The target is the ferric uptake regulator, a Fur family transcriptional regulator, from Sinomicrobium.

Target sequence: MLNTLISCIEDKGVRATPVRILTLEQFCKDSNAKSLTELQILLDTVDKATIYRTLKTFEKHGILHAIDTNGDAVKYALCSPFCLAEEHTHTHPHFVCEKCDATHCLDHTKVSLSHFPSDHTFSSMAVIIKGLCTSCKSSG

Starting binder: NNPRPGEQRIPVVVAFRTGQAKRERIRIYVDGRQVSDVIVDVRANVTVRIIRPAIIPDDAQEIVIEWERQ

Predicted starting complex, target first:
């Protein structure tokens, strides 16, 4: 798996430093989006500023994308490797639990743009579905 | 309208940022059903959030965001 992580990073034009490898590994271990605070807990030997710069570098180079959830802390998730600037977008909505803040990608639901003007570019885009996760539904 | 079994009434949030200031009409469809139709004043490099309650099937296959220049 280490060679796969290095390849993913370097194929996107980023030098695979140890912190960058460790950071990407956290996203590959499960399918959940993660905030800076969550990554600080997971990578407790790495300072916050270094993690933040890593997240921004990964966002700039198309490794991660930011999820801006209605005033909550920004979370980051892996970009789909098939999400190219062509007629198909592999952007998927993200589910956010309103009670426990668990966040995951709805991989079976596609987000498509229709009649998007050709003279525009997104710097970011997210579609969020808010609700209660299975655990929080059962607790009620 | 109340949700049927296999559906939920929940907030759908579309957030985006672009480098151009422009007035846009944005429609949102879930599996072909229109759930939102709004006009927004997009400012350059300012995040726009569209928050709408919508009836969403648990097994929704596609969400389409349709843009119309104003």

All structures and outcomes here were computed, not measured in an experiment.

## Trial 1: V14Y, A60N, R69F

With V14Y, A60N and R69F, the binder was expected to bind less tightly than the start, which remained the running best. Originally, binder V14 lay against target V127, the A60 backbone hydrogen-bonded to target T109, and R69 touched target P117 and formed a salt bridge with D119. Phenylalanine cannot keep that bridge, but the variant could not be placed reliably on the target, so the cause stayed open.

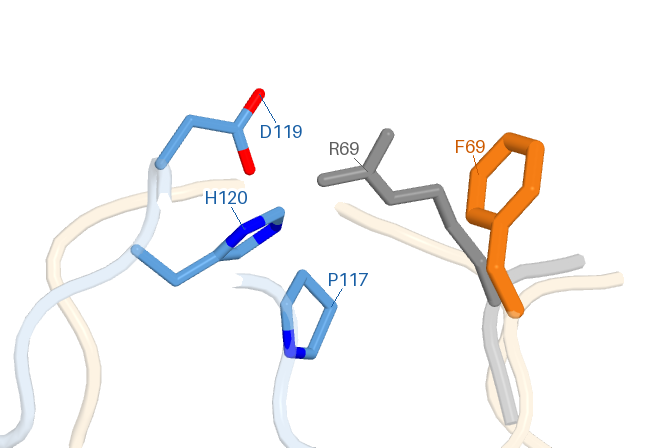
R69F near target P117, D119 and H120, with the old side chain gray, the new one orange and target residues blue. Here and below, any dashes link polar atoms that lie close in one sampled model; some don't hold up in repeat predictions, and the text doesn't count them.

## Trial 2: F16Q

Predicted binding with F16Q held about level, and the mutation was not kept. Binder F16 had rested against target F122 and M125, whereas the polar glutamine only grazed target H120 and T121. Backbone bonds to target I128 and K130 also disappeared. New contacts from binder V42 to target H120 and binder I56 to target I129 may have compensated.

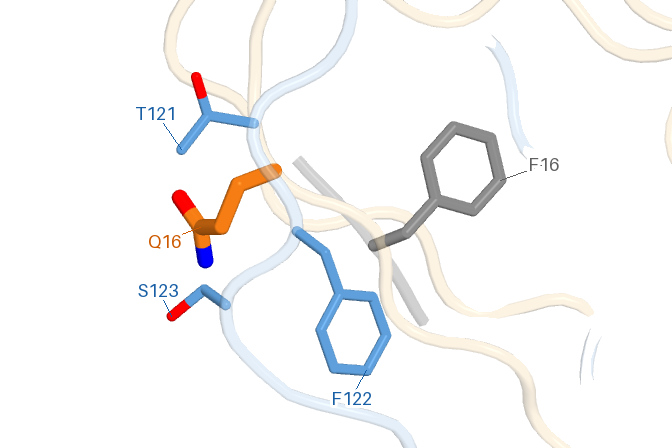
F16Q near target T121, F122 and S123, with the old binder overlaid on the new pose.

## Trial 3: F16M, E66N, W67Y

F16M, E66N and W67Y were flagged for a possible loss of predicted affinity and dropped. Binder W67 had nestled against target F116, P117 and F122, while binder F16 also touched F122 and binder E66 met target S114. Less aromatic surface might cover this hydrophobic patch poorly, though there was no dependable model of the complex to check.

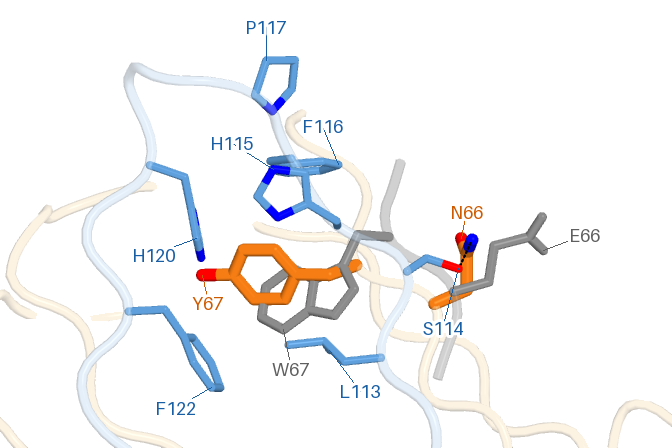
W67Y and E66N near target S114, F116, P117 and F122.

## Trial 4: V13P, Q61D, R69M

With V13P, Q61D and R69M, the binder was expected to bind far less tightly, so the start stayed. Binder V13 and Q61 had made backbone hydrogen bonds with target I128 and K110, respectively. Proline lacks an amide hydrogen and tends to disrupt strand pairing, and methionine cannot form the salt bridge to target D119. Both are plausible costs, but no clear binding mode emerged.

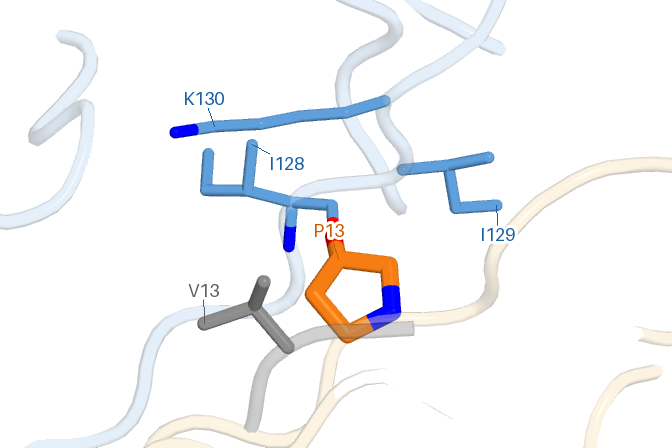
V13P beside target I128, I129 and K130.

## Trial 5: V14A, I63V, E66M

Predicted binding with V14A, I63V and E66M worsened sharply, and the set was discarded. Binder V14 had contacted target V127, I63 had contacted target P93 and T109, and E66 had contacted target S114. Trimming hydrophobic side chains on both interface strands may have loosened the fit, although the variant's placement was too uncertain to show it.

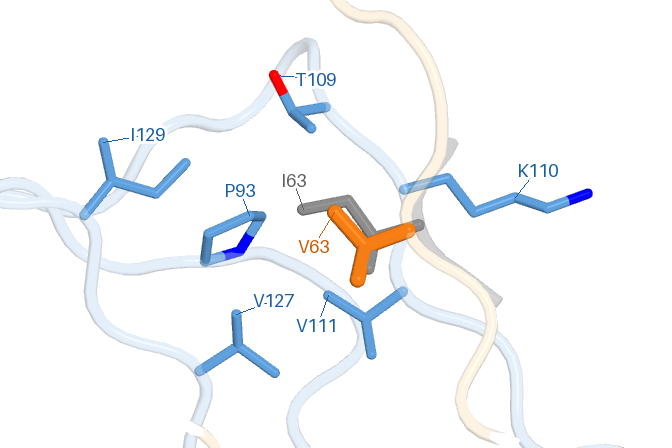
I63V among target P93, T109, V111 and V127.

## Trial 6: K22A

K22A was flagged for a possible gain in predicted affinity and became the running best. Both lysine and alanine only brushed target H120, so the effect looked indirect. Binder T18 gained a hydrogen bond and close contact with H120, and binder Q20 reached target D119, while binder R49 lost its salt bridge to target D68. Removing the long lysine may have let its neighbours settle closer.

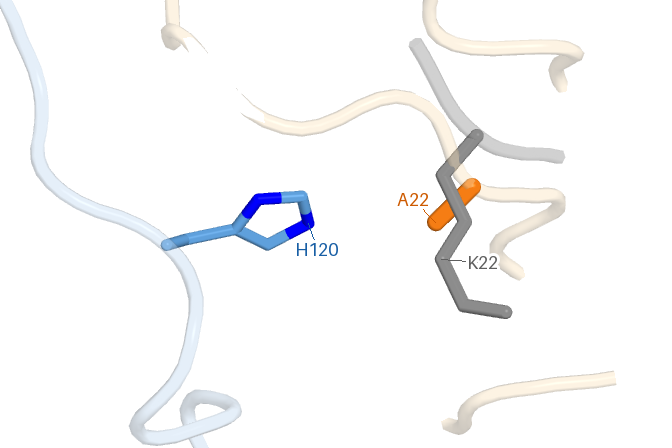
K22A beside target H120.

## Trial 7: A15Y

With A15Y, the binder was expected to bind about as tightly as the running best, so alanine stayed. Tyrosine preserved the backbone bond to target A126 and added contact with target I128, but binder T18 lost touch with target F122. There seemed to be room for a ring here, without any net benefit.

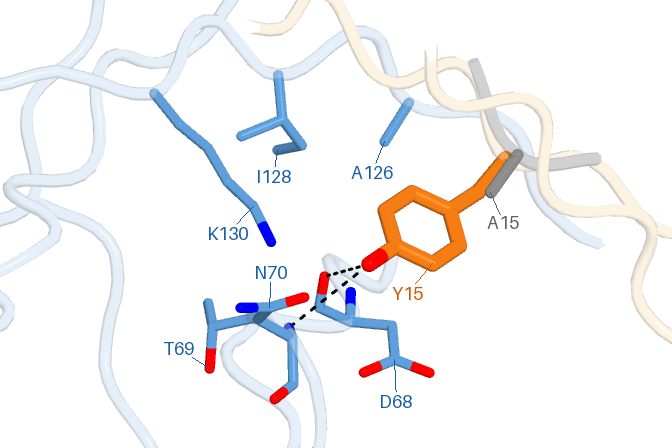
A15Y near target D68, N70, A126 and I128.

## Trial 8: P11R

Predicted binding with P11R improved, and it joined K22A in the running best. Like proline, arginine lay against target K130 and paired with its backbone, but it also formed a salt bridge with target E98. That attraction apparently outweighed having the positive charge of K130 nearby. Removing proline from a strand may have helped too.

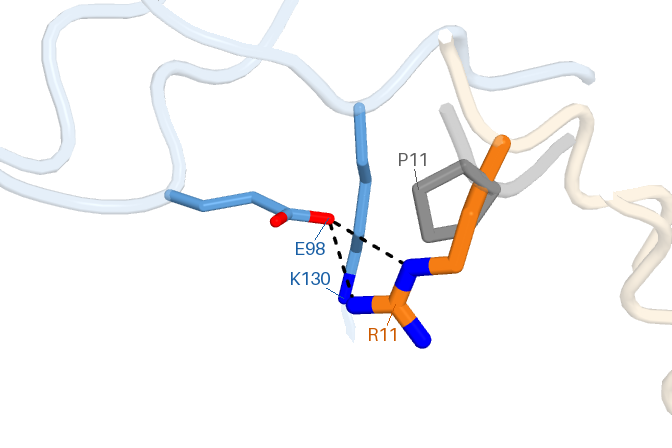
P11R with target E98 and K130.

## Trial 9: R17N, T18S, E66H

R17N, T18S and E66H were flagged as possibly neutral for predicted affinity and were not kept. Binder S18 retained a hydrogen bond to target H120, and H66 added one to target H115. The binder's first strand, however, slid by two residues. Its position 17 paired with target T121 instead of S123 and S124, and binder R9 replaced R11 opposite target K130. The new pairing seemingly offset the lost contacts, including R11's salt bridge.

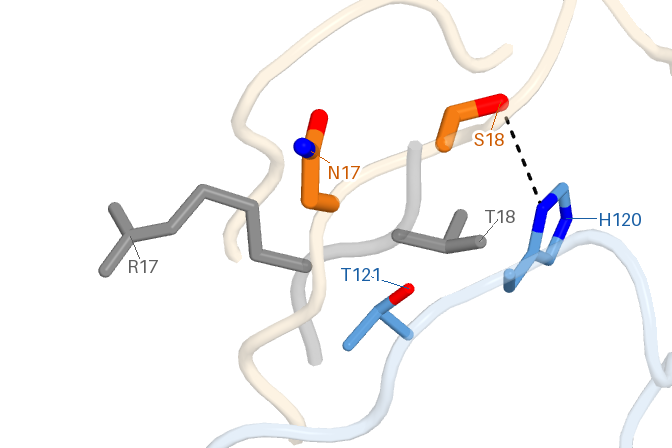
R17N and T18S near target H120 and T121, with the old binder overlaid on the new pose.

## Trial 10: T18V, Q61R, R69A

With T18V, Q61R and R69A, the binder was expected to bind roughly as tightly, leaving the running best unchanged. Binder V18 touched target H120 without threonine's hydrogen bonds, R61 kept the backbone bond to target K110, and A69 gave up the bridge to target D119. The strand slid again, with binder R9 engaging target E98 and K130. The D119 bridge appeared dispensable, at least in this arrangement.

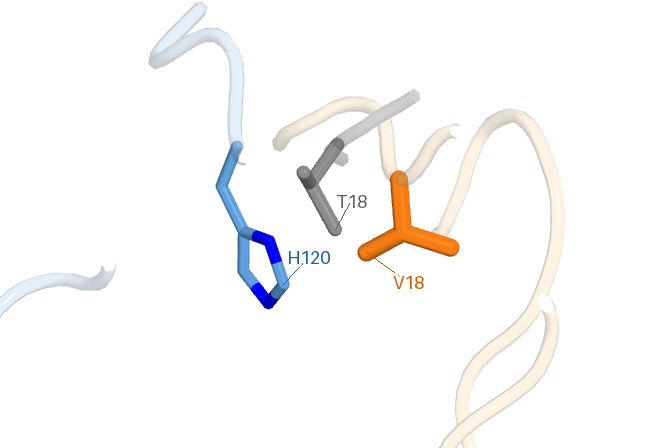
T18V beside target H120, with the old binder superimposed on the new pose.

## Trial 11: R17V, Q20H, R69P

Predicted binding with R17V, Q20H and R69P held about steady, and none was carried forward. Binder V17 paired with target T121 in the shifted alignment, and R9 again took over from R11. Binder Q20 had lain against target D119 and H120, whereas histidine only skimmed D119. Binder P69 traded the salt bridge for contact with target H115. These exchanges may have roughly cancelled.

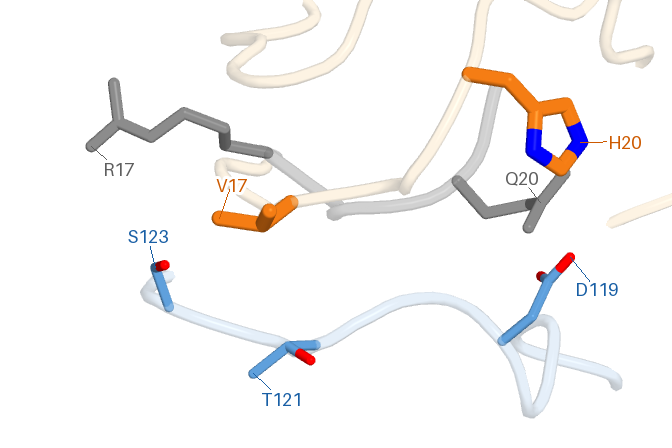
R17V and Q20H near target D119, T121 and S123, with the old binder overlaid on the new pose.

## Trial 12: Q61N, I63T, R69Q

Q61N, I63T and R69Q were flagged for a large loss of predicted affinity and dropped. Binder positions 61 and 63 kept their backbone bonds, but the smaller, polar threonine lost isoleucine's contacts with target P93, T109 and V127. Also gone were the bridge to target D119, binder A60's bond to target T109 and binder W67's contact with target H120. Poorer hydrophobic burial may have contributed, though no mutation was tested alone.

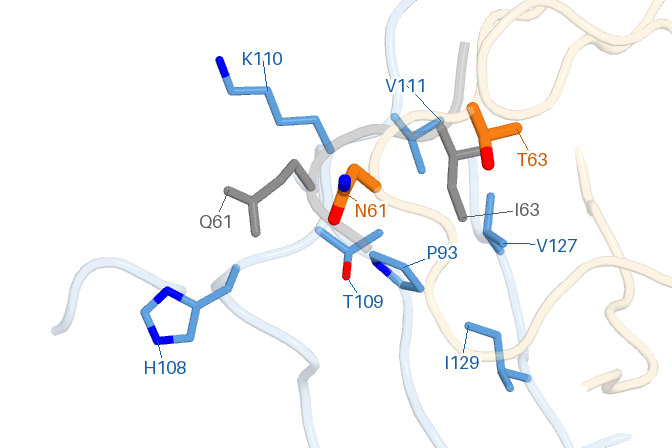
I63T and Q61N near target P93, T109, K110 and V127.

## Trial 13: A15R, I63A, E66M

With A15R, I63A and E66M, the binder was expected to bind about as tightly, and the running best stood. Binder A63 kept only its backbone bonds, and M66 still touched target S114. The first strand shifted, with binder R15 pairing with target S123 and S124 and forming a salt bridge to target D68. That may have compensated, so a small residue at binder position 63 was not always accompanied by a loss.

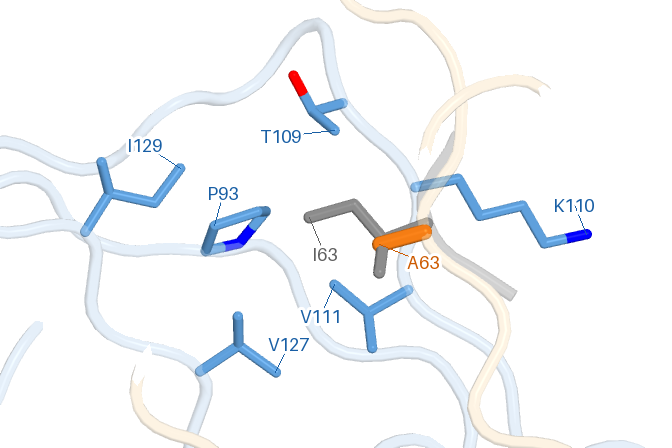
I63A among target P93, T109, V111 and V127.

## Trial 14: I65V

Predicted binding with I65V worsened, so isoleucine stayed. Valine kept the backbone bonds to target S112 and S114 but no longer reached target L113 and M125. Small gains elsewhere did not make up for it. This lone mutation suggested that even one carbon's worth of hydrophobic reach mattered here.

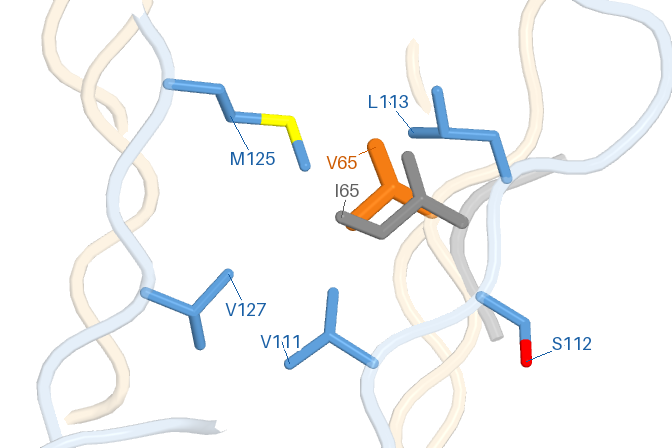
I65V near target S112, L113 and M125.

## Trial 15: I10V, V12L, T18L

I10V, V12L and T18L were flagged for a possible gain in predicted affinity, and all entered the running best. Binder V10 still met target I129, while L12 touched it more lightly than valine had. Binder L18 exchanged threonine's hydrogen bonds to target H120 and T121 for a seat against the rings of F116, H120 and F122. Nearby, binder Q20 gained hydrogen bonds to the same target loop. Leucine's fit to those rings is an appealing explanation, but the gain belonged to the set.

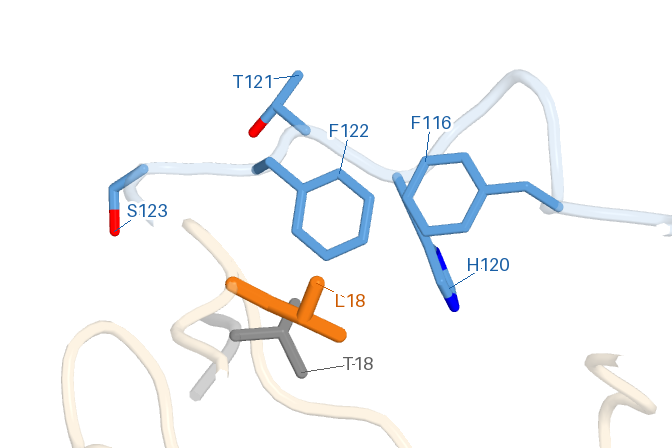
T18L near target F116, H120 and F122.

## Trial 16: G19K, A60L, Q61H

With G19K, A60L and Q61H, the binder was expected to bind more tightly, and all were kept. These loop positions retained their backbone bonds to target T121, T109 and K110, respectively. Binder K19 now also leaned on target T121, and L60 on target T109, while binder Q8 gained a bond to the backbone of target L132. The added contact may have outweighed losses elsewhere, including binder Q20's hydrogen bond to target H120.

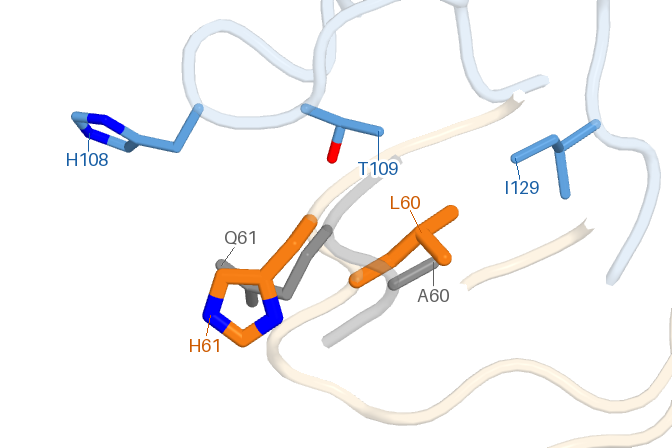
A60L and Q61H near target H108, T109 and I129.

## The overall best and what the target wants

The best design carried I10V, P11R, V12L, T18L, G19K, K22A, A60L and Q61H. Its complex was modelled with confidence, and it was predicted to bind far better than the start.

Final binder: NNPRPGEQRVRLVVAFRLKQAARERIRIYVDGRQVSDVIVDVRANVTVRIIRPAIIPDDLHEIVIEWERQ

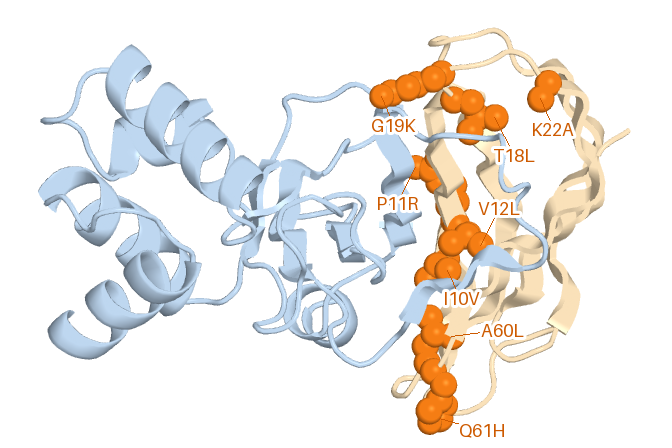
The final complex, with the target pale blue, the binder pale orange and side chains that differ from the start as orange spheres.

The predictions favored a binder that paired its backbone with two target strands. Binder residues 11 to 19 ran along target K130 to T121, and binder residues 61 to 67 along target K110 to S114.

They also favored hydrophobic side chains long enough to reach the target's nonpolar surface. The clearest case was binder I65 against target L113. Combined mutations gave softer support to binder L18 and W67 around target F116 and F122, binder V14 at target V127 and binder I63 at target P93. Around the edges, the preferred binder had arginine at 11 facing target E98, a small residue at 22 and, as part of a set, longer side chains at 19 and 60.

The predictions argued against shortening binder I65 and, less directly, against proline at 13, a polar residue at 63 or a smaller ring at 67. Several seemingly neutral variants changed the strand alignment, so unchanged predicted affinity should not be read as an unchanged interface.